Designing a minibinder for phycoerythrobilin synthase

The target is phycoerythrobilin synthase from Prochlorococcus phage P-SSM2: MTKNPRNNKPKKILDSSYKSKTIWQNYIDALFETFPQLEISEVWAKWDGGNVTKDGGDAKLTANIRTGEHFLKAREAHIVDPNSDIYNTILYPKTGADLPCFGMDLMKFSDKKVIIVFDFQHPREKYLFSVDGLPEDDGKYRFFEMGNHFSKNIFVRYCKPDEVDQYLDTFKLYLTKYKEMIDNNKPVGEDTTVYSDFDTYMTELDPVRGYMKNKFGEGRSEAFVNDFLFSYK

The starting design is a 70-residue minibinder: GIVEKRLYKDEDDNLYTLGIILKSPKTGDEYVIDVFFQDDSDEELDPNDITVEDLGDNAVISFLGYRVKR

A model of the two together, with the target as the first chain:
């Protein structure tokens, strides 16, 4: 039986196998029910850490690129090991309409604690960007007190793993507002240079290199950071 | 590059957030990257002694960057 990634094309509407039992499943479903035009155009990687390093153990990564009308891409990464379940997606709209990216980090990293983050990431560094009807950042967590964020609506919550769906209605409201931005502007620009400075600086930071190196080895870590996460350099 | 690191400990004694502040050499604008990790030691941690590489499997990395406006 082949393990070719091309054999893993999902049929999300008609195939129940697409409904994995991740704790993030309801968030993932809401995301792509809101943006059904975003279909997987590339399975960028499916990695098994136990096949690469002795210290990678049971870690698994799935990294996909989705494309669809008005979007350059949505890049999604799902990392699972015995202690953690991490789902990260950033939606990059097409250009020409001065729109933010919308991104999320949905992070279980122990049986005790989950961190949920979603925000609008504006490539022009508009720190006063805000969306009417969304909660404003209240400064509750000290690491977000170091200045203004990309948007006033950054949403950060800590909870226990069995409580994650308490914020699902709020997440759906963010999705609805972002869909309104896309639908009202209908961006069609193909120029990616608006994202170049941010992706360059994120690559220089290499905030994930150590994490990914320990799970999947240095070569895969470098490829993930340089070619998947921050590819618009 | 990196301008500052700050460490926040949640009321959960084994959960930390390392905030890394970066400065764009082109614009002078600052960004924040958050690294979340667990540490069960009783020792006080100095953010200036912590690197993401040293945290290894103990870190869960935020893939979103946050800009700090001066």
């Amino acid at each position: 039986m082949t393990k070719n990634p091309r054999n893993n094309k999902p049929k999300k509407i008609l195939d129940s196998s697409y409904k994995s039992k991740t704790i993030w499943q309801n968030y993932i479903d809401a995301l792509f029910e809101t943006f059904p035009q975003l279909e997987i155009s590339e399975v960028w990687a499916k990695w098994d850490g136990g096949n690469v390093t002795k210290d990678g153990g049971d870690a698994k990564l799935t990294a996909n690129i989705r494309t669809g009308e008005h979007f350059l891409k949505a890049r999604e990464a799902h990392i699972v090991d015995p202690n953690s379940d991490i789902y990260n997606t950033i939606l990059y709209p097409k250009t020409g309409a001065d729109l933010p990216c919308f991104g999320m980090d949905l992070m279980k990293f122990s049986d005790k604690k989950v961190i949920i983050v979603f925000d609008f990431q504006h490539p022009r560094e508009k720190y006063l960007f805000s969306v009417d009807g969304l909660p404003e950042d209240d400064g509750k967590y000290r690491f977000f007190e170091m200045g203004n964020h990309f948007s006033k609506n950054i949403f950060v919550r800590y909870c226990k793993p069995d409580e994650v769906d308490q914020y699902l209605d709020t997440f759906k409201l963010y999705l609805t507002k972002y869909k309104e931005m896309i639908d009202n502007n209908k961006p069609v620009g193909e120029d990616t240079t608006v994202y170049s400075d941010f992706d360059t600086y994120m690559t220089e930071l290499d905030p994930v290199r150590g994490y990914m190196k320990n799970k999947f080895g240095e070569g895969r870590s470098e490829a993930f950071v340089n070619d998947f996460l921050f590819s618009y350099k | 590059g990196i301008v500052e690191k700050r460490l926040y400990k949640d009321e959960d004694d084994n959960l930390y957030t390392l905030g890394i502040i970066l400065k764009s050499p082109k614009t002078g604008d600052e960004y924040v990257i958050d690294v979340f990790f667990q540490d069960d030691s009783d020792e006080e941690l100095d953010p200036n002694d912590i690197t993401v590489e040293d945290l290894g499997d103990n870190a869960v990395i935020s893939f979103l960057g946050y800009r700090v406006k001066r």

The site on the target spans a sheet that mixes nonpolar side chains (I86, M107, F109) with polar ones (D105, D119, Q121). Around it lie an aromatic loop bearing F143, F144 and F150, and a partly helical stretch that includes D206, P207 and Y211. Throughout, residues numbered up to 70 are the binder's, and higher numbers are the target's.

Every structure and effect described here is computed rather than measured. Each trial modifies the baseline, meaning the best design so far. Initially that is the starting design, which has no reliable placement on the target.

1. Is predicted binding up, down or flat after D34V? Up. In the binder's third strand, valine replaces aspartate and rests against the target's F143 and F144, and the design now has a defined pose. Burying a negative charge against aromatic rings is costly, so a nonpolar side chain probably suits this patch better. D34V joins the baseline.

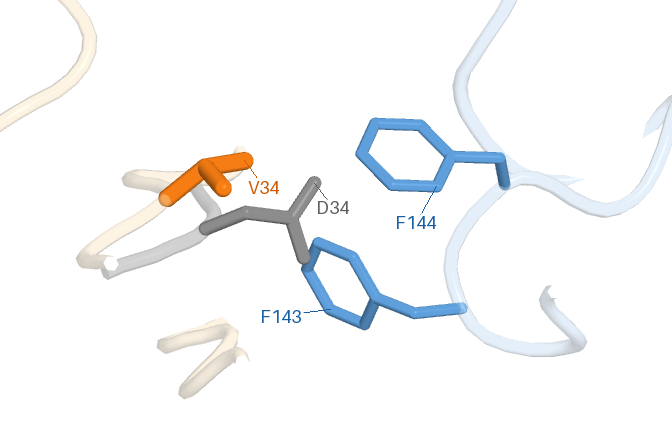
D34V beside F143 and F144, with the old side chain gray, the new one orange and target residues blue. The close-ups each come from a single predicted structure, whose polar contacts are dashed; some don't hold up in repeat predictions, and the text doesn't count them.

2. Would the I33M variant be expected to bind less well than the baseline? No, about as well. This third-strand position lies against the target's M202 and P207 with either side chain. Flexible methionine seems able to cover the same nonpolar surface as branched isoleucine, with no clear advantage. The baseline keeps I33.

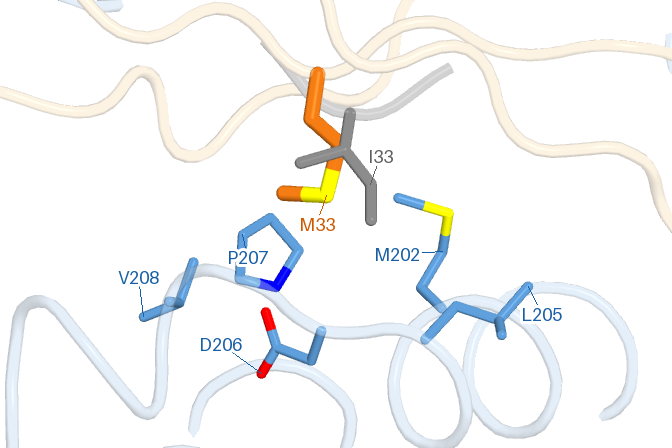
I33M with target residues M202, L205, D206, P207 and V208.

3. Is the D39S variant predicted to bind less or more avidly? About equally. Neither aspartate nor serine makes a lasting target contact from this binder loop, which may be why removing the charge matters so little. The substitution is not kept.

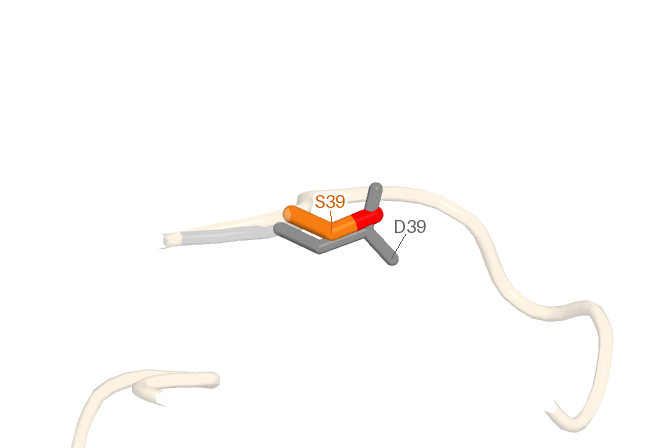
D39S, with no target residue near enough to be drawn.

4. Does K69R reduce predicted affinity? Yes, it does. In the binder's terminal loop, K69 lies against the target's Y127 and makes a backbone hydrogen bond to it. With arginine, the binder can no longer be placed reliably. The charge is unchanged, so the broader tip of arginine may be responsible, though the contacts do not establish this. K69 stays.

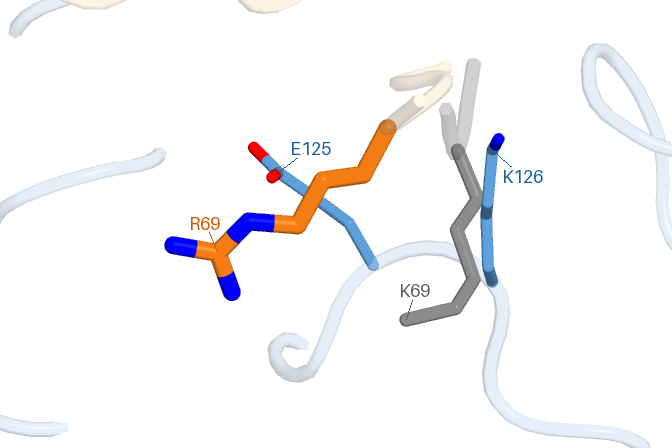
K69R near target E125 and K126, with the old binder laid onto the new pose.

5. Does P25V tend to improve or spoil modelled binding? It seems to do neither. The loop proline leans on the target's Y201, whereas valine makes a backbone hydrogen bond to that residue. Meanwhile the binder's G1 loses its own bond to Y201, so the exchange may simply balance out. The baseline is unchanged.

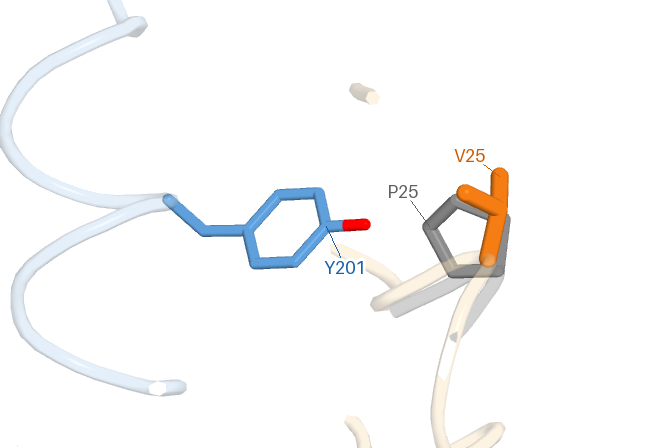
P25V beside target Y201.

6. Any predicted binding penalty from P25W? None, and no bonus either. Tryptophan rests against Y201 and hydrogen-bonds to it through both backbone and side chain. Since proline, valine and tryptophan all fare alike, this loop contact probably contributes little, however elaborate it looks. P25 remains.

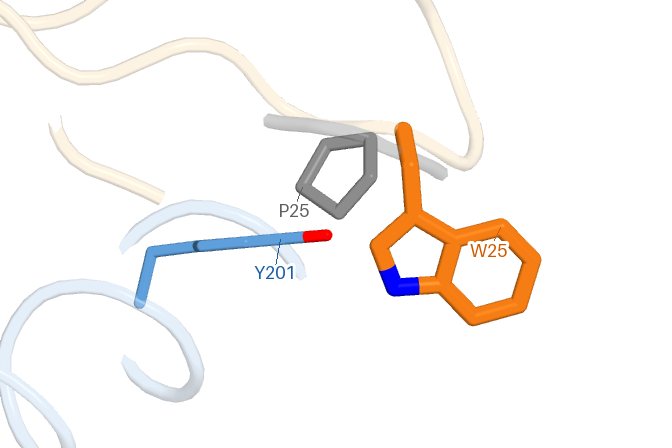
P25W beside target Y201.

7. Is computed binding up, down or flat after D39S+L64I+G65K? Flat. All three sit in binder loops, and position 39 still has no stable partner. I64 keeps leucine's contacts with the target's G103, M104, D105 and Q121 but loses I90. K65 retains glycine's backbone hydrogen bond to Q121 and adds packing against Q121 and F198. These shifts bring no net benefit, and the set is not kept.

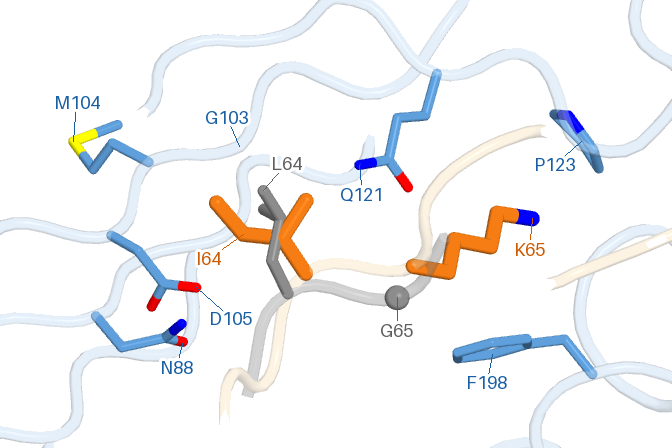
L64I and G65K among target residues including G103, M104, D105, Q121 and F198.

8. Would the L64E variant be predicted to bind less well? Yes, probably less well. Glutamate gains hydrogen bonds to Q121 and the backbone of M104, but it puts a negative charge close to the target's D105 and D119. Repulsion and the cost of burying a charge may outweigh the new bonds in a pocket that leucine fills without either expense. The baseline keeps L64.

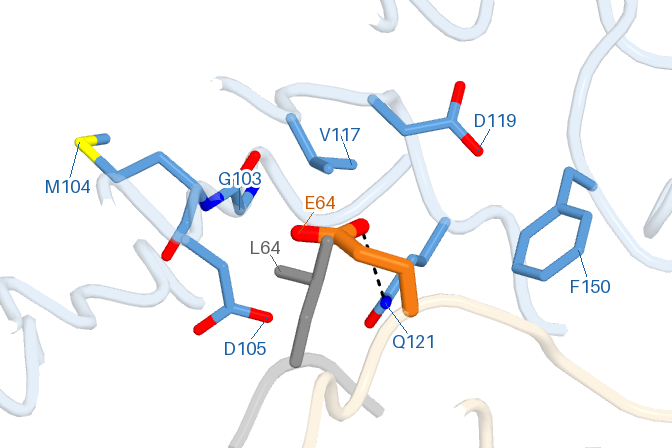
L64E with target residues including M104, D105, D119 and Q121.

9. Should we expect the F36L variant to bind less or more avidly? Far less avidly, by the prediction. From the third strand, F36 reaches the target's M107, F109, I115 and F144; with leucine, no dependable pose emerges. Leucine is also hydrophobic, so the ring's size and flat shape are likely what bridge the target's sheet and aromatic loop. F36 stays.

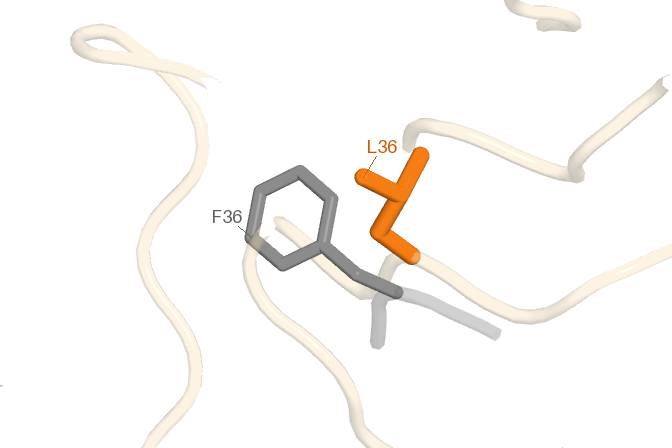
F36L, with the old binder laid onto the new pose.

10. Does V60E reduce modelled affinity? No, it seems steady. In the fourth strand, valine touches the target's I86, M107 and F109. In a shifted pose, glutamate still touches I86 and F109 and hydrogen-bonds to S84 and Y211, but it approaches the negatively charged D81. The polar gains may offset that repulsion and the lost M107 contact. V60 is retained.

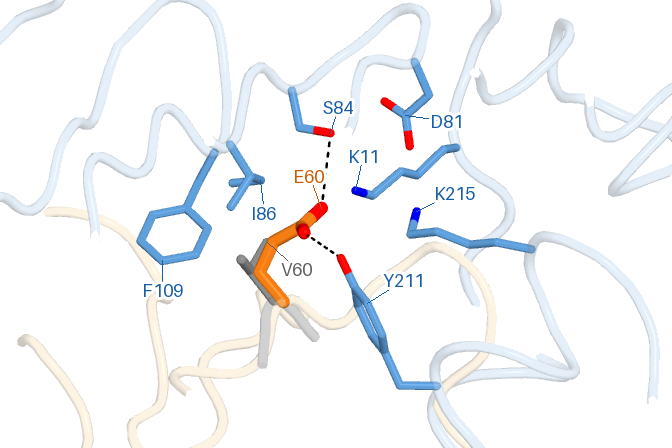
V60E with target residues including D81, S84, I86, F109 and Y211.

11. Does D10L+I33G+G56Q tend to improve or spoil predicted binding? It spoils it badly, leaving the binder without a settled position. In the baseline, first-strand D10 forms a salt bridge with K113 and touches Y158, I33 covers M202 and P207, and loop residue G56 only grazes Y211 and N214. Losing the salt bridge could hurt, as could putting a flexible glycine in a strand, but the effects cannot be separated. None is carried forward.

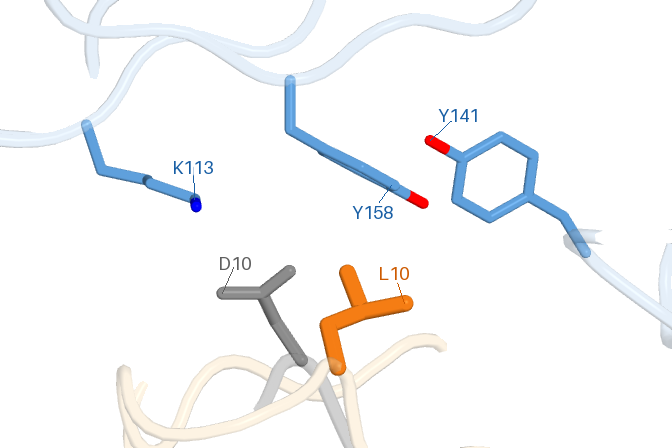
D10L with target K113, Y141 and Y158.

12. Any computed binding penalty from V32L? None, but no gain either. Valine in the third strand contacts the target's F143 and F150, while the longer leucine meets M146, H149 and F150. It appears to trade one part of the aromatic loop for another of similar value. The baseline keeps V32.

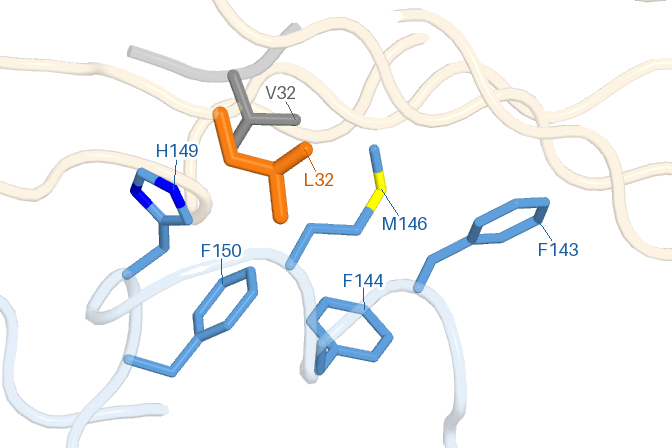
V32L with target F143, F144, M146, H149 and F150.

13. Is predicted binding up, down or flat after V34F+L64I+G65K? Up, by a large margin. The pose shifts, and F34 lies against F143 and F150 where valine meets F143 and F144. I64 loses leucine's I90 contact but adds a backbone hydrogen bond to D105. K65 gives up glycine's bond to Q121, touches F198 and forms a salt bridge with D206. The same two loop substitutions bring no gain alongside D39S in trial 7, which suggests that the new ring matters, either itself or by repositioning the loop. V34F is not tested alone, however, and all three enter the baseline together.

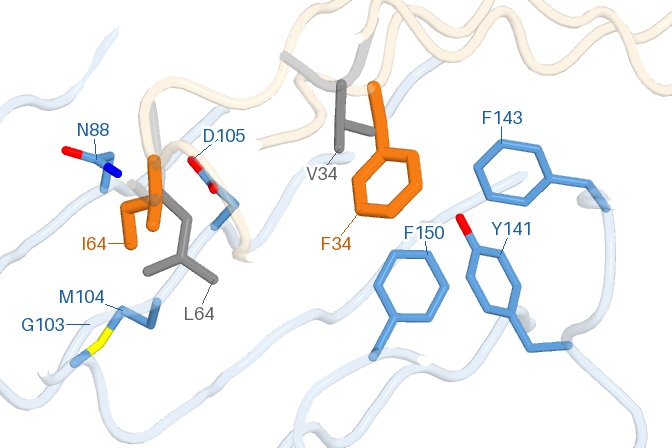
L64I and V34F with target residues including G103, M104, D105, F143 and F150.

14. Would the I50F+A59V+R67Y variant be expected to bind less well? Yes, far less well. Beforehand, loop residue I50 has no consistent target contact, fourth-strand A59 brushes F109 and Y211, and loop residue R67 hydrogen-bonds to the backbone of P123. Afterwards, the binder's placement is uncertain. Crowding at 59, a lost bond at 67 and a disturbed fold around 50 are all possible causes. The set is dropped.

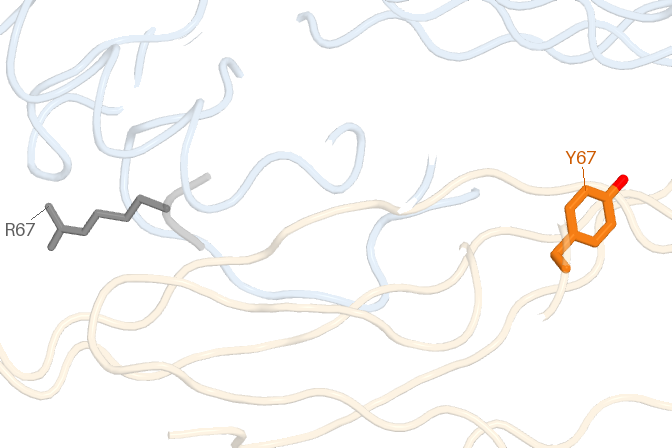
R67Y, with the old binder laid onto the new pose.

15. Is the I64R variant predicted to bind less or more avidly? Much less avidly. Isoleucine nestles against G103, M104, D105 and Q121, whereas arginine yields no trustworthy pose. A positive charge might seem a good match for the target's nearby aspartates. Taken with L64E, though, this result suggests that the pocket prefers a compact nonpolar side chain to either charge. I64 stays.

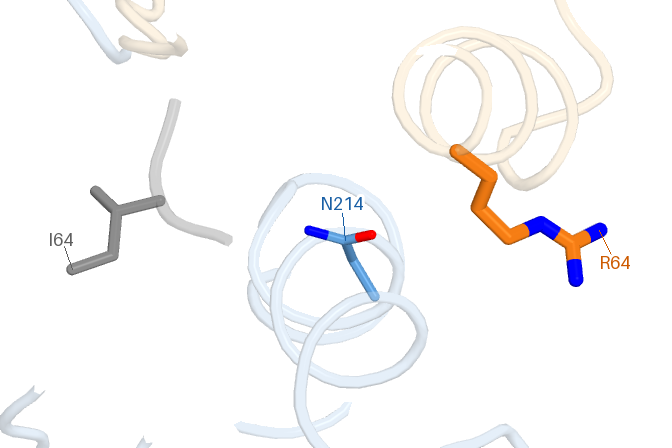
I64R near target N214, with the old binder laid onto the new pose.

16. Does I20Y+I33Y+G56Q reduce computed affinity? Yes, sharply. Second-strand I20 and third-strand I33 both rest on the target's P207. In the shifted pose, Y20 only skims L205 and P207, while Y33 moves to F198 and M202 and hydrogen-bonds to D206. Q56 gains contact with G210 and a backbone bond to Y211, but the binder's D13 and K26 lose salt bridges to K113 and D197. The bulky tyrosines may disrupt the fit around P207, although no single substitution can be blamed. The baseline stands.

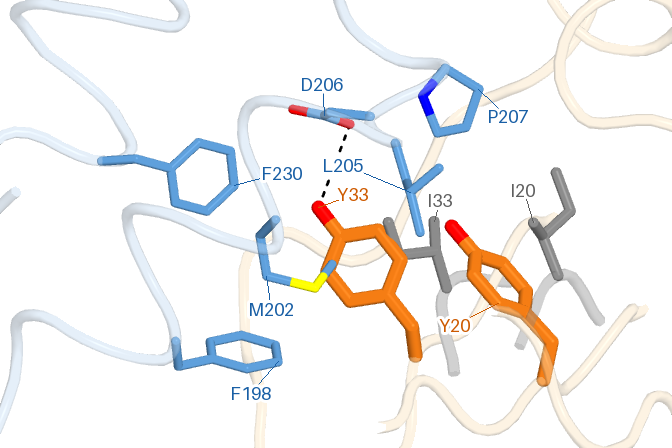
I33Y and I20Y with target residues including F198, M202, L205, D206 and P207.

17. Does F63L tend to improve or spoil predicted binding? It improves it. In the loop after the fourth strand, phenylalanine contacts A77, I79, N88, V208, Y211 and F224. Leucine keeps N88 and V208, picks up I86, and adds a backbone hydrogen bond to R75 while preserving the one to D105. The smaller side chain may let the loop's backbone seat more comfortably. F63L is kept.

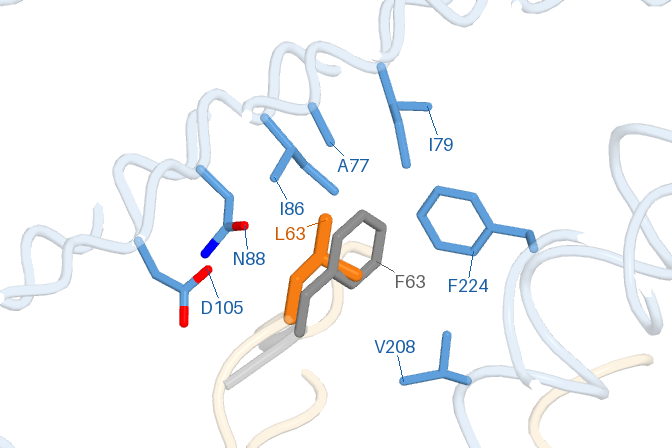
F63L with target A77, I79, I86, N88, D105, V208 and F224.

The best design carries D34F+F63L+L64I+G65K relative to the start and is predicted to bind far better, with a confidently modelled interface: GIVEKRLYKDEDDNLYTLGIILKSPKTGDEYVIFVFFQDDSDEELDPNDITVEDLGDNAVISLIKYRVKR

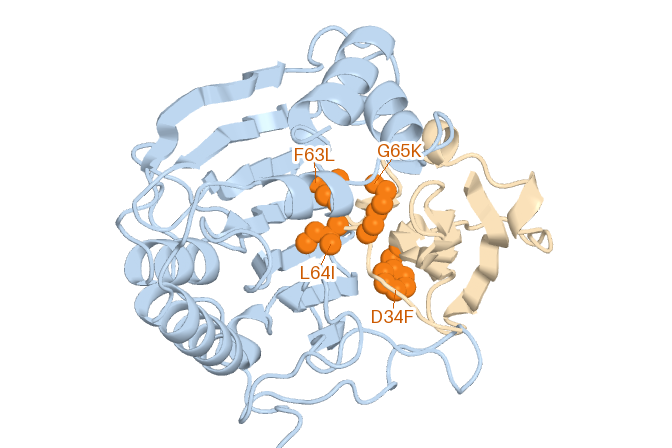
The final complex, with the target pale blue, the binder pale orange and side chains that differ from the start as orange spheres.

What does this target want from a binder? The predictions favor a hydrophobic third strand, with F34 against the target's F143, F144 and F150, and F36 against M107, I115 and Y158. In the loop that meets the target's sheet, they favor leucine over phenylalanine at 63 and a compact nonpolar residue at 64, with the backbone supplying hydrogen bonds to R75 and D105. Lysine at 65, paired with D206, belongs to the best combination, though its separate contribution is unknown. The best design also keeps I20 and I33 on P207, and K69 on Y127.

The predictions argue against aspartate at 34, leucine at 36, arginine at 64 or 69, and probably glutamate at 64. Combinations that put glycine or tyrosine at 33 also fare poorly, while the substitutions tried at 25, 32, 39 and 60 change little. Side-chain size has to be judged at each position: replacing phenylalanine with leucine greatly weakens predicted binding at 36 and strengthens it at 63.